Q: How does a binder grip a site made of an open strand edge, a neighbouring helix and an acidic tail? Polar groups there must trade water for new partners, while nonpolar ones need a close fit. The target is the hydrogenase maturation nickel metallochaperone HypA from Gemmatimonadota, and the binder is a nanobody, numbered sequentially along its chain.

Target: MHEMSLALEVCRIAKRHVSREQLEQIVEVGIEVGDQSGVEPDSLEFWLESMLTTPPFKQGRPVITRVRGDVLRVSYLEVDDGRPDD

Starting binder: EVQLVESGGGLVQPGGSLRLSCAASGFTFSNYYMSWVRQAPGKGLEWIGRISRSGSTRYNPSLESLVTISRDNSKNTLYLQMNSLRAEDTATYYCARSKGGIVPLHGVPGLDVWGQGTTVTVSS

Predicted starting complex, target first:
């Protein structure tokens, strides 16, 4: 599945940007999906909801923002590591 | 109060270099990812890059040959070094703090505290 392969790539990006221990601490993955990208946002979301709650992940969820243009990218990760804001 | 204050902007000739500073106060600077963002006159925000707590950087690919972000956690200061400046680099430059827990990979989502900006003009 096209969207399944994209969801796997999103997971690989996350693995490159946080430590192995932090993967279980990921609570959100922000993704921008453009209206000219050829990607179905609901299908991508379905796969990511499954993958981000399966080891090595634990409690992550996708946050998809629809944008204009041919855009598909991971904009941020959110990690709950117990650090206080401020 | 949480505050970010940019400095070092001004007039520079094409091909020149400039180093901007951002002084942070009111929070534990070393605990936060920080970003630089710019806005050219009449244009939208353009994310330049971010730096992690330990100094690891990620840049907008369109700008990465021109810029270097660094930080000095002992001085609560963020830096932007710009080289080979062009007229199109004329903009107001902002430093910004990521909301706690956010690892920014591209763009401005998750930036919760912004400075007032410092203006860079590249002109012959």
């Amino acid at each position: 599945m096209h969207e399944m392969s994209l969801a796997l790539e999103v997971c690989r990006i996350a693995k490159r940007h946080v430590s192995r221990e932090q993967l279980e601490q990921i609570v959100e993955v922000g993704i921008e999906v453009g209206d000219q990208s050829g990607v179905e946002p609901d299908s991508l979301e379905f796969w990511l909801e499954s993958m981000l709650t399966t080891p090595p992940f634990k409690q992550g969820r996708p946050v998809i923002t629809r944008v204009r243009g041919d855009v598909l990218r991971v904009s941020y990760l959110e990690v709950d590591d117990g650090r206080p804001d401020d | 109060e949480v505050q970010l204050v940019e400095s070092g902007g001004g007039l520079v000739q094409p091909g020149g270099s400039l180093r901007l500073s951002c002084a942070a106060s009111g929070f534990t600077f070393s605990n936060y990812y920080m970003s630089w963002v710019r806005q050219a006159p009449g244009k939208g925000l353009e994310w330049i890059g971010r730096i992690s707590r330990s100094g690891s950087t990620r840049y907008n690919p369109s700008l990465e040959s021109l810029v270097t972000i660094s930080r000095d956690n002992s001085k609560n200061t963020l830096y932007l070094q710009m080289n080979s400046l062009r007229a199109e680099d004329t903009a107001t430059y902002y430093c910004a703090r990521s909301k706690g827990g956010i690892v920014p990979l591209h763009g401005v989502p998750g930036l919760d505290v912004w400075g007032q900006g410092t203006t860079v003009t590249v002109s012959s």

A: It takes matching both shape and chemistry. All structures and binding effects discussed here are predicted rather than measured.

Q: Take R58Y+V103Y. Binder R58, in CDR2, hydrogen-bonds to target H17, and V103, in CDR3, pairs backbones with target L77. Is predicted binding stronger or weaker?

A: Much weaker, so the starting design remains the running best. No reliable bound arrangement emerges. The rings may crowd the interface, but their separate effects are unknown.

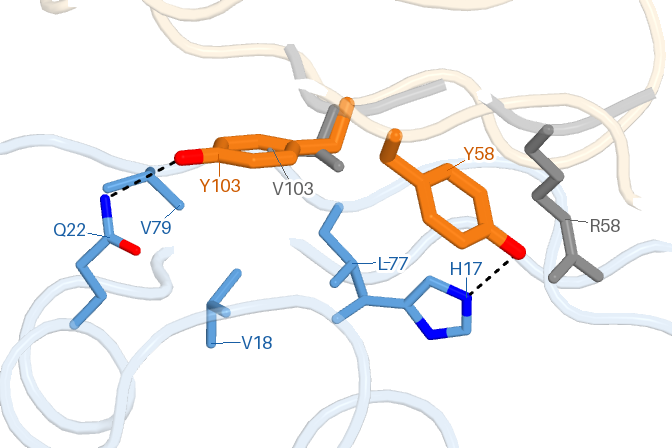
R58Y+V103Y is shown with old side chains gray, new ones orange, and target H17, V18, L77 and V79 blue. Here and below, any dashes link polar atoms that lie close in one sampled model; the text follows the consensus of the predictions, so the two can differ.

Q: In N31R+G100K, CDR1's N31 starts out hydrogen-bonded to target R83, while CDR3's G100 grazes target E78 and D85. Would one expect this mutant to bind less well?

A: No, better binding is expected, and both replacements carry forward. Binder R31 finds no lasting partner, and K100 only brushes target R83, P84 and D85. Binder Y32 and R58 lose hydrogen bonds, but R53 no longer sits near the like charge of target R83. That relief, or added positive charge near the acidic tail, may explain the gain.

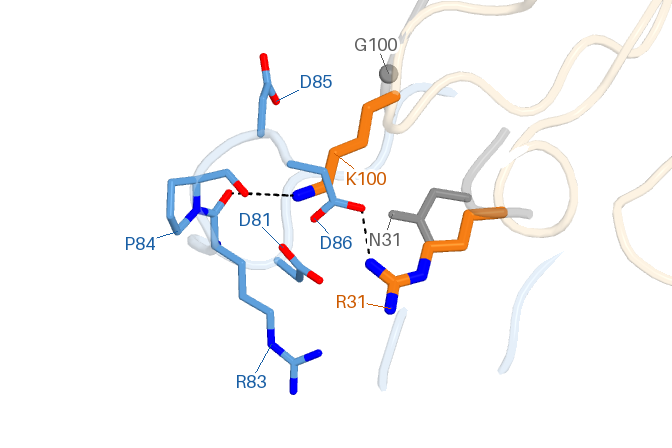
N31R+G100K appears beside target D81, R83, P84, D85 and D86.

Q: Could K100S+L105K raise affinity? Binder K100 skims the tail, while L105, in CDR3, rests against target H17, V74 and S75 and pairs backbones with S75.

A: No, predicted affinity falls sharply, and the complex cannot be placed with confidence. Lysine plausibly brings a charge where a nonpolar side chain fits, though K100S may contribute.

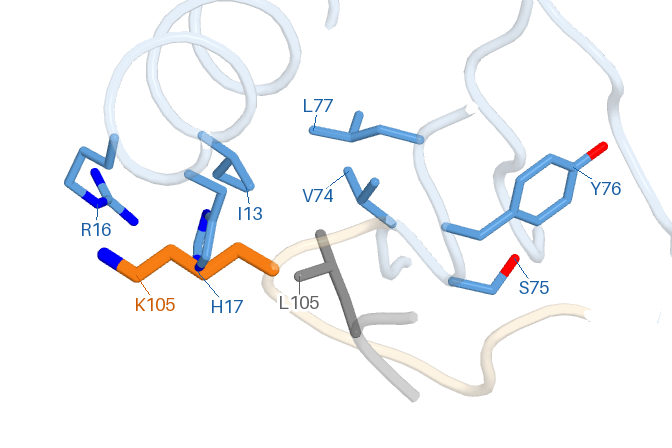
L105K is overlaid on the earlier pose, near target I13, H17, V74 and S75.

Q: V103W+H106E changes two CDR3 residues. V103 bonds to the backbone of target L77, and H106 to that of target S75 while leaning on target R73. Stronger or weaker?

A: Far weaker in the prediction, with no trustworthy pose to inspect. Glutamate might seem suited to a nearby arginine, but either it or the bulky tryptophan could disturb the strand pairing.

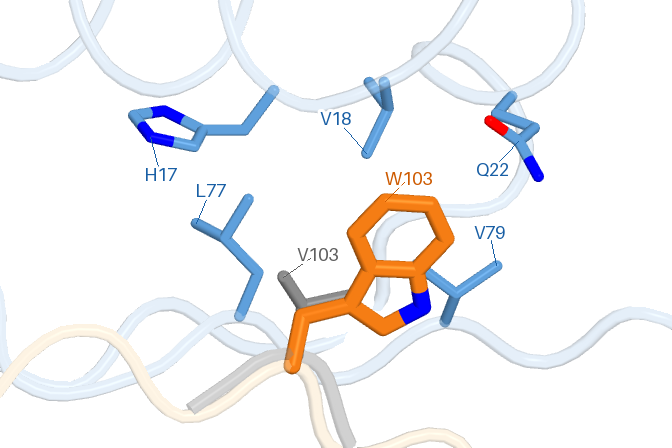
V103W is shown with target H17, V18, Q22, L77 and V79.

Q: Should K100E+G101F bind less well than the running best? Binder K100 lightly touches the tail, and its neighbour G101 pairs backbones with target V79.

A: Yes, much weaker binding is anticipated, and no dependable complex appears. Glutamate could be repelled by the acidic tail, and phenylalanine may not fit where glycine does.

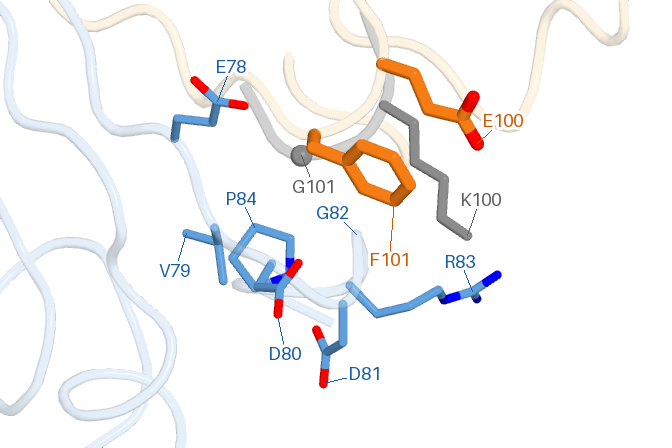
K100E+G101F appears along target residues E78 through P84.

Q: Could R50Y+P104I improve binding? CDR2's R50 only grazes target H17, and CDR3's P104 does the same to target S75 and Y76.

A: No, modelled binding drops steeply. Both new residues keep those faint contacts, and binder T28 and Y32 even gain contacts with target D86, so the contacts do not explain the loss. Proline may help hold the loop's shape.

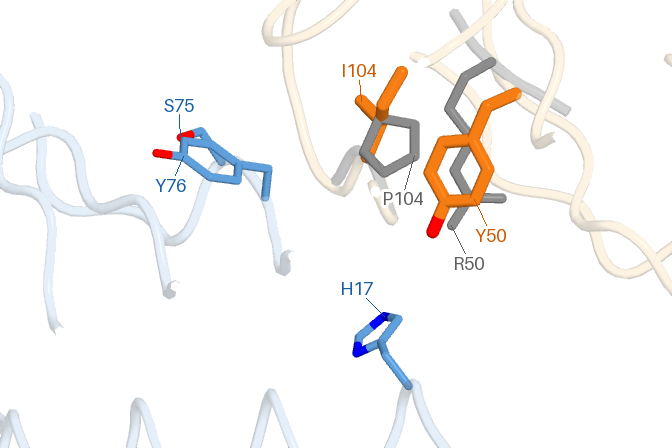
R50Y+P104I is drawn with target H17, S75 and Y76.

Q: Consider R58I alone. In the running best, binder R58 scarcely reaches target H17. Which word fits, stronger or weaker?

A: Stronger, by a large predicted margin, and this becomes the running best. I58 nestles against target V18, Q22 and V79, and binder V103 now packs against target L77. A compact hydrophobic side chain probably suits this largely nonpolar patch between helix and strand better than a long, charged one.

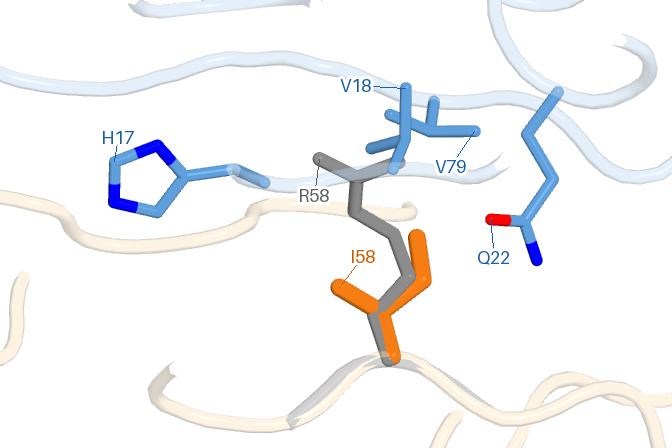
R58I is shown near target V18, Q22 and V79, with the old binder overlaid on the new pose.

Q: Would one anticipate poorer binding from S54F+G101N? CDR2's S54 touches target R83 and bonds through its backbone to target D81, while binder G101 pairs with target V79.

A: Yes, far poorer binding is predicted, without a credible pose. Both replacements enlarge small residues at backbone contacts, so either could be short of room.

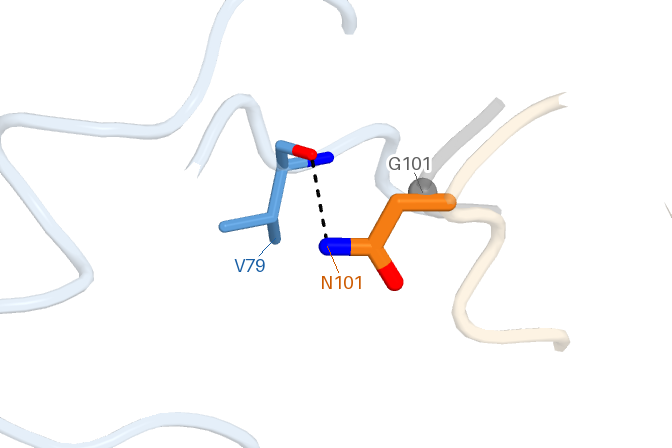
G101N appears beside target V79.

Q: Could V103W on its own boost affinity? Binder V103 now lies against target L77 and V79, besides its backbone bond to L77.

A: No, computed affinity is much lower. Tryptophan keeps those contacts and adds target V18 and Q22, while CDR1 gains contacts with target D86. More contact need not mean a better fit: the ring may compete for the patch that binder I58 occupies. Earlier mutants with a ring here also fare badly without I58, suggesting a more general size limit.

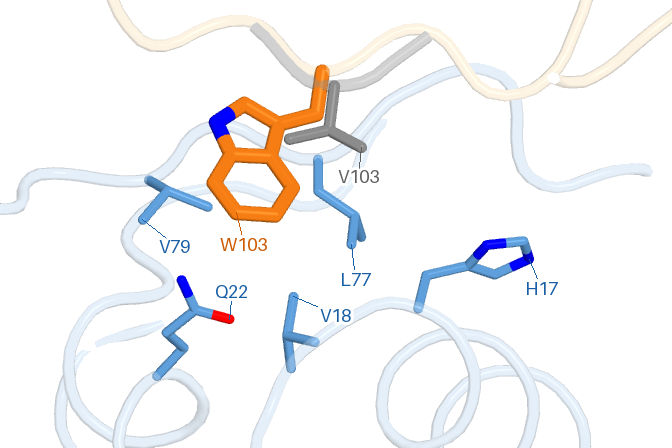
V103W is drawn among target V18, Q22, L77 and V79.

Q: S52R replaces a CDR2 serine that sits against target D81 and hydrogen-bonds to it. Does binding come out stronger or weaker?

A: Much weaker, as modelled. The arginine bonds to the backbone of target H17 instead of pairing with the aspartate. Binder K100 and L105 gain some packing, which apparently cannot make up for losing a short, well-placed polar contact.

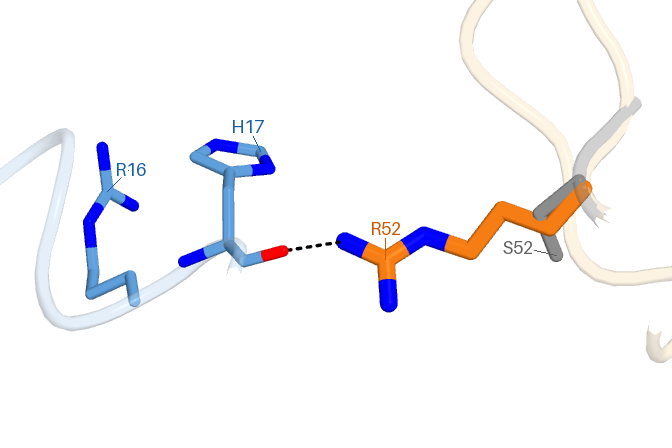
S52R is shown near target R16 and H17, with the old binder superposed on the new pose.

Q: Is R53Y+I58S expected to bind less well? CDR2's R53 forms salt bridges with target D80, D81 and D85 and hydrogen bonds with D81 and R83. Binder I58 covers target V18, Q22 and V79.

A: Yes, the expected loss is large. Y53 has no stable partner, S58 merely brushes target H17, and binder V103 loses its packing against target L77, although binder K100 gains a salt bridge to target D85. Uncovering the nonpolar patch is a plausible cause, but this pair cannot isolate it.

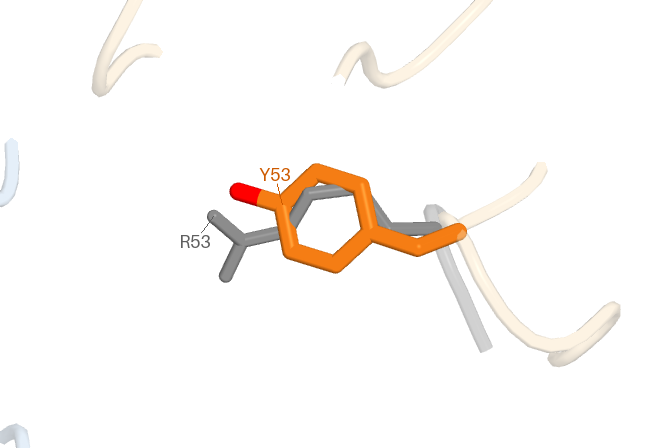
R53Y is shown with the old binder overlaid on the new pose and no target residue near enough to draw.

Q: Could R53A+K100Y strengthen binding? Binder R53 holds that same network on the tail, and K100 rests against target E78.

A: Yes, predicted binding improves, making this the running best. A53 makes no steady contact, but Y100 hydrogen-bonds to target D81 and lies against D81, R83 and D85. Binder F27 and T28 also engage target D86. Tyrosine may take over the job of holding the tail, with alanine leaving it room, though neither can be credited alone.

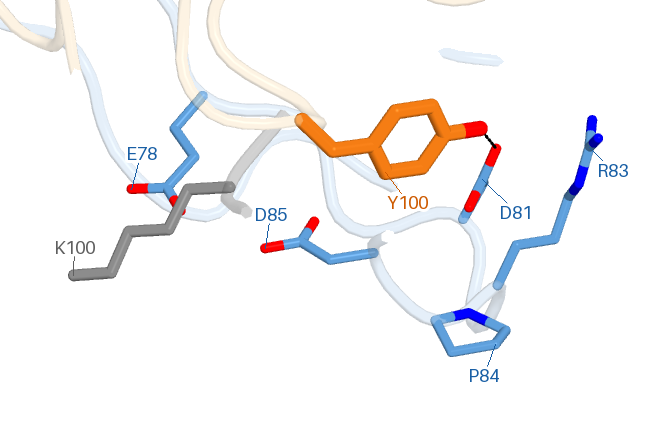
K100Y appears with target E78, D81, R83 and D85.

Q: In L105Y+P109N, binder L105 starts against target H17 and V74, with its backbone bond to S75, and CDR3's P109 against target S75 and Y76. Stronger or weaker?

A: Far weaker, by prediction. Y105 keeps the backbone bond and touches target H17, S75, Y76 and L77, but leaves V74. N109 touches target Y76 and bonds to T65. Binder H106 gains a bond to target R73, while V103 loses packing against target L77. The ring may fit poorly, or losing proline may loosen the loop.

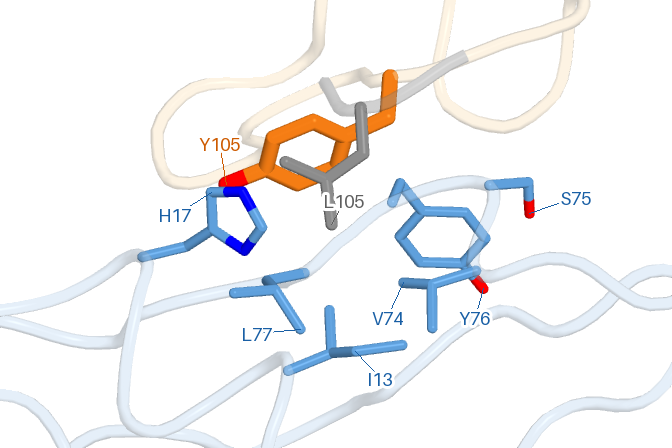
L105Y is drawn with target H17, V74, S75, Y76 and L77.

Q: Would L105Q alone, replacing that same leucine against target H17 and V74, be expected to weaken binding?

A: Yes, a severe weakening is expected. Glutamine holds no persistent contact and the binder shifts. Its R31 and Y32 lose contacts with the tail, while Y100 picks up target E78. This suggests that leucine's nonpolar fit helps seat the whole interface.

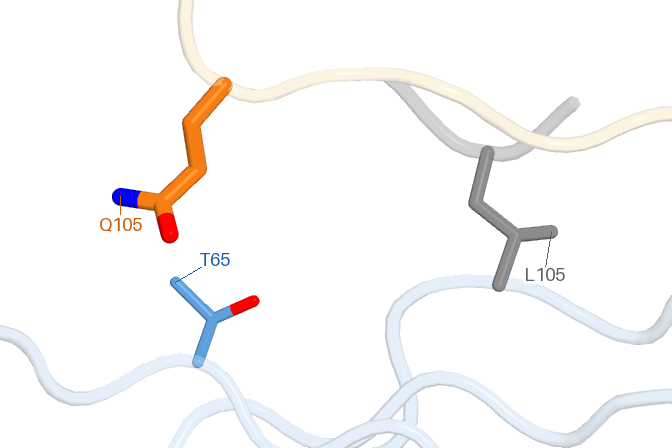
L105Q is shown with target T65, the old binder laid over the new pose.

Q: Could G101R+L105I tighten binding? Binder G101 and L105 pair backbones with target V79 and S75 respectively, and the leucine contacts target H17 and V74.

A: No, it is predicted to weaken binding. Both backbone bonds survive, R101 packs along the strand and forms a salt bridge with target D80, and I105 adds target L77. However, binder K99 loses its salt bridge to target E78, Y100 its bond to target D81, and F27 its packing against target D86, though Y32 gains a bond there. The new contacts may come at the expense of better ones.

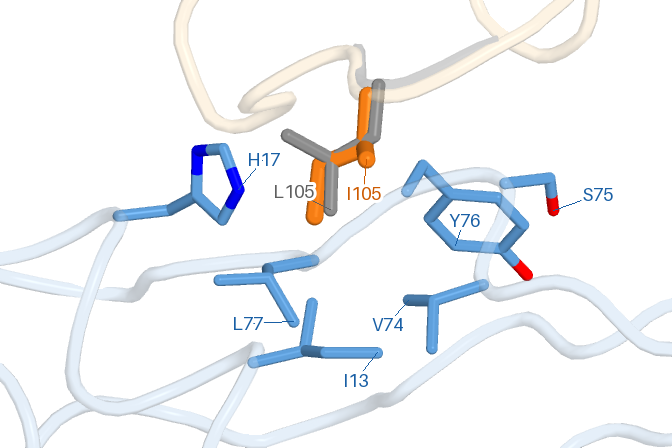
L105I appears among target I13, H17, V74 and L77.

Q: What about R50K+Y100F? Binder R50 has no regular target partner, while Y100 lies along the tail and bonds to target D81. Stronger or weaker?

A: Much weaker in the prediction. K50 also lacks a partner, and F100 touches target R83, P84 and D85 but loses D81. Binder L105 gains packing against target S75, while V103 loses it against target L77. The missing hydroxyl is a reasonable suspect, although R50K could act indirectly.

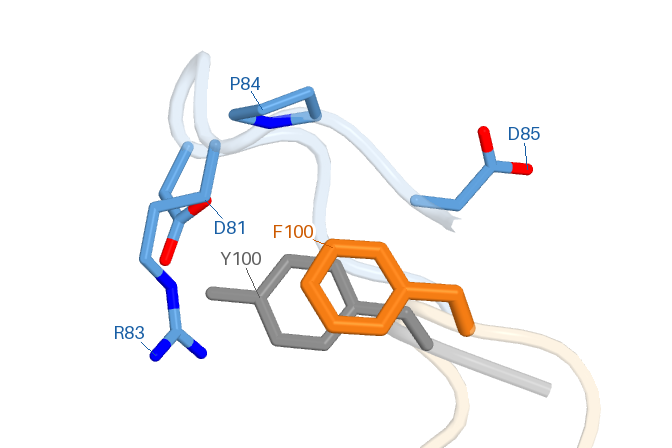
Y100F is shown beside target D81, R83, P84 and D85.

Q: Which design ranks highest overall?

A: The one carrying N31R+R53A+R58I+G100Y relative to the start. It is predicted to bind far better, with a confidently modelled interface.

Its sequence: EVQLVESGGGLVQPGGSLRLSCAASGFTFSRYYMSWVRQAPGKGLEWIGRISASGSTIYNPSLESLVTISRDNSKNTLYLQMNSLRAEDTATYYCARSKYGIVPLHGVPGLDVWGQGTTVTVSS

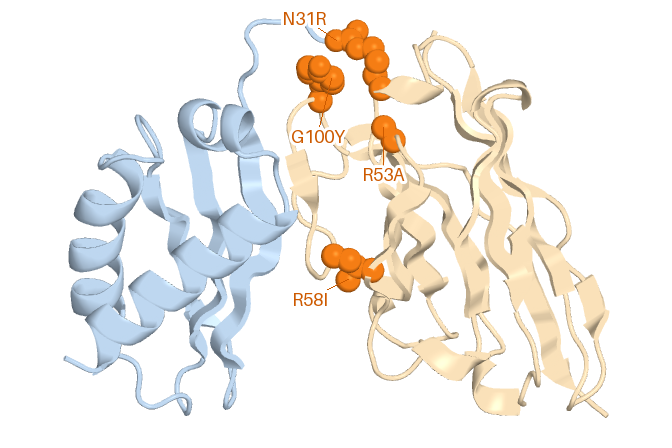
The whole final complex shows the target pale blue, the binder pale orange, and side chains that differ from the start as orange spheres.

Q: What does this target want from a binder?

A: The predictions favor a CDR3 that pairs with the target strand, through backbone bonds from binder G101 to target V79, V103 to L77, and L105 and H106 to S75. Binder I102 and P109 pack around target Y76, and K99 pairs with target E78. Glycine at 101, valine at 103 and leucine at 105 are the preferred set, with a compact hydrophobe at binder 58 covering target V18 and V79.

At the tail, they favor keeping serine at binder 52, a tyrosine at 100 that reaches target D81, accompanied by alanine at 53, and CDR1 contacts with target D86, including a salt bridge from R31. They argue against large rings at binder 103, polar or charged residues at 105 and arginine at 52, and, less certainly because the evidence comes from paired replacements, against enlarging G101 or removing the CDR3 prolines.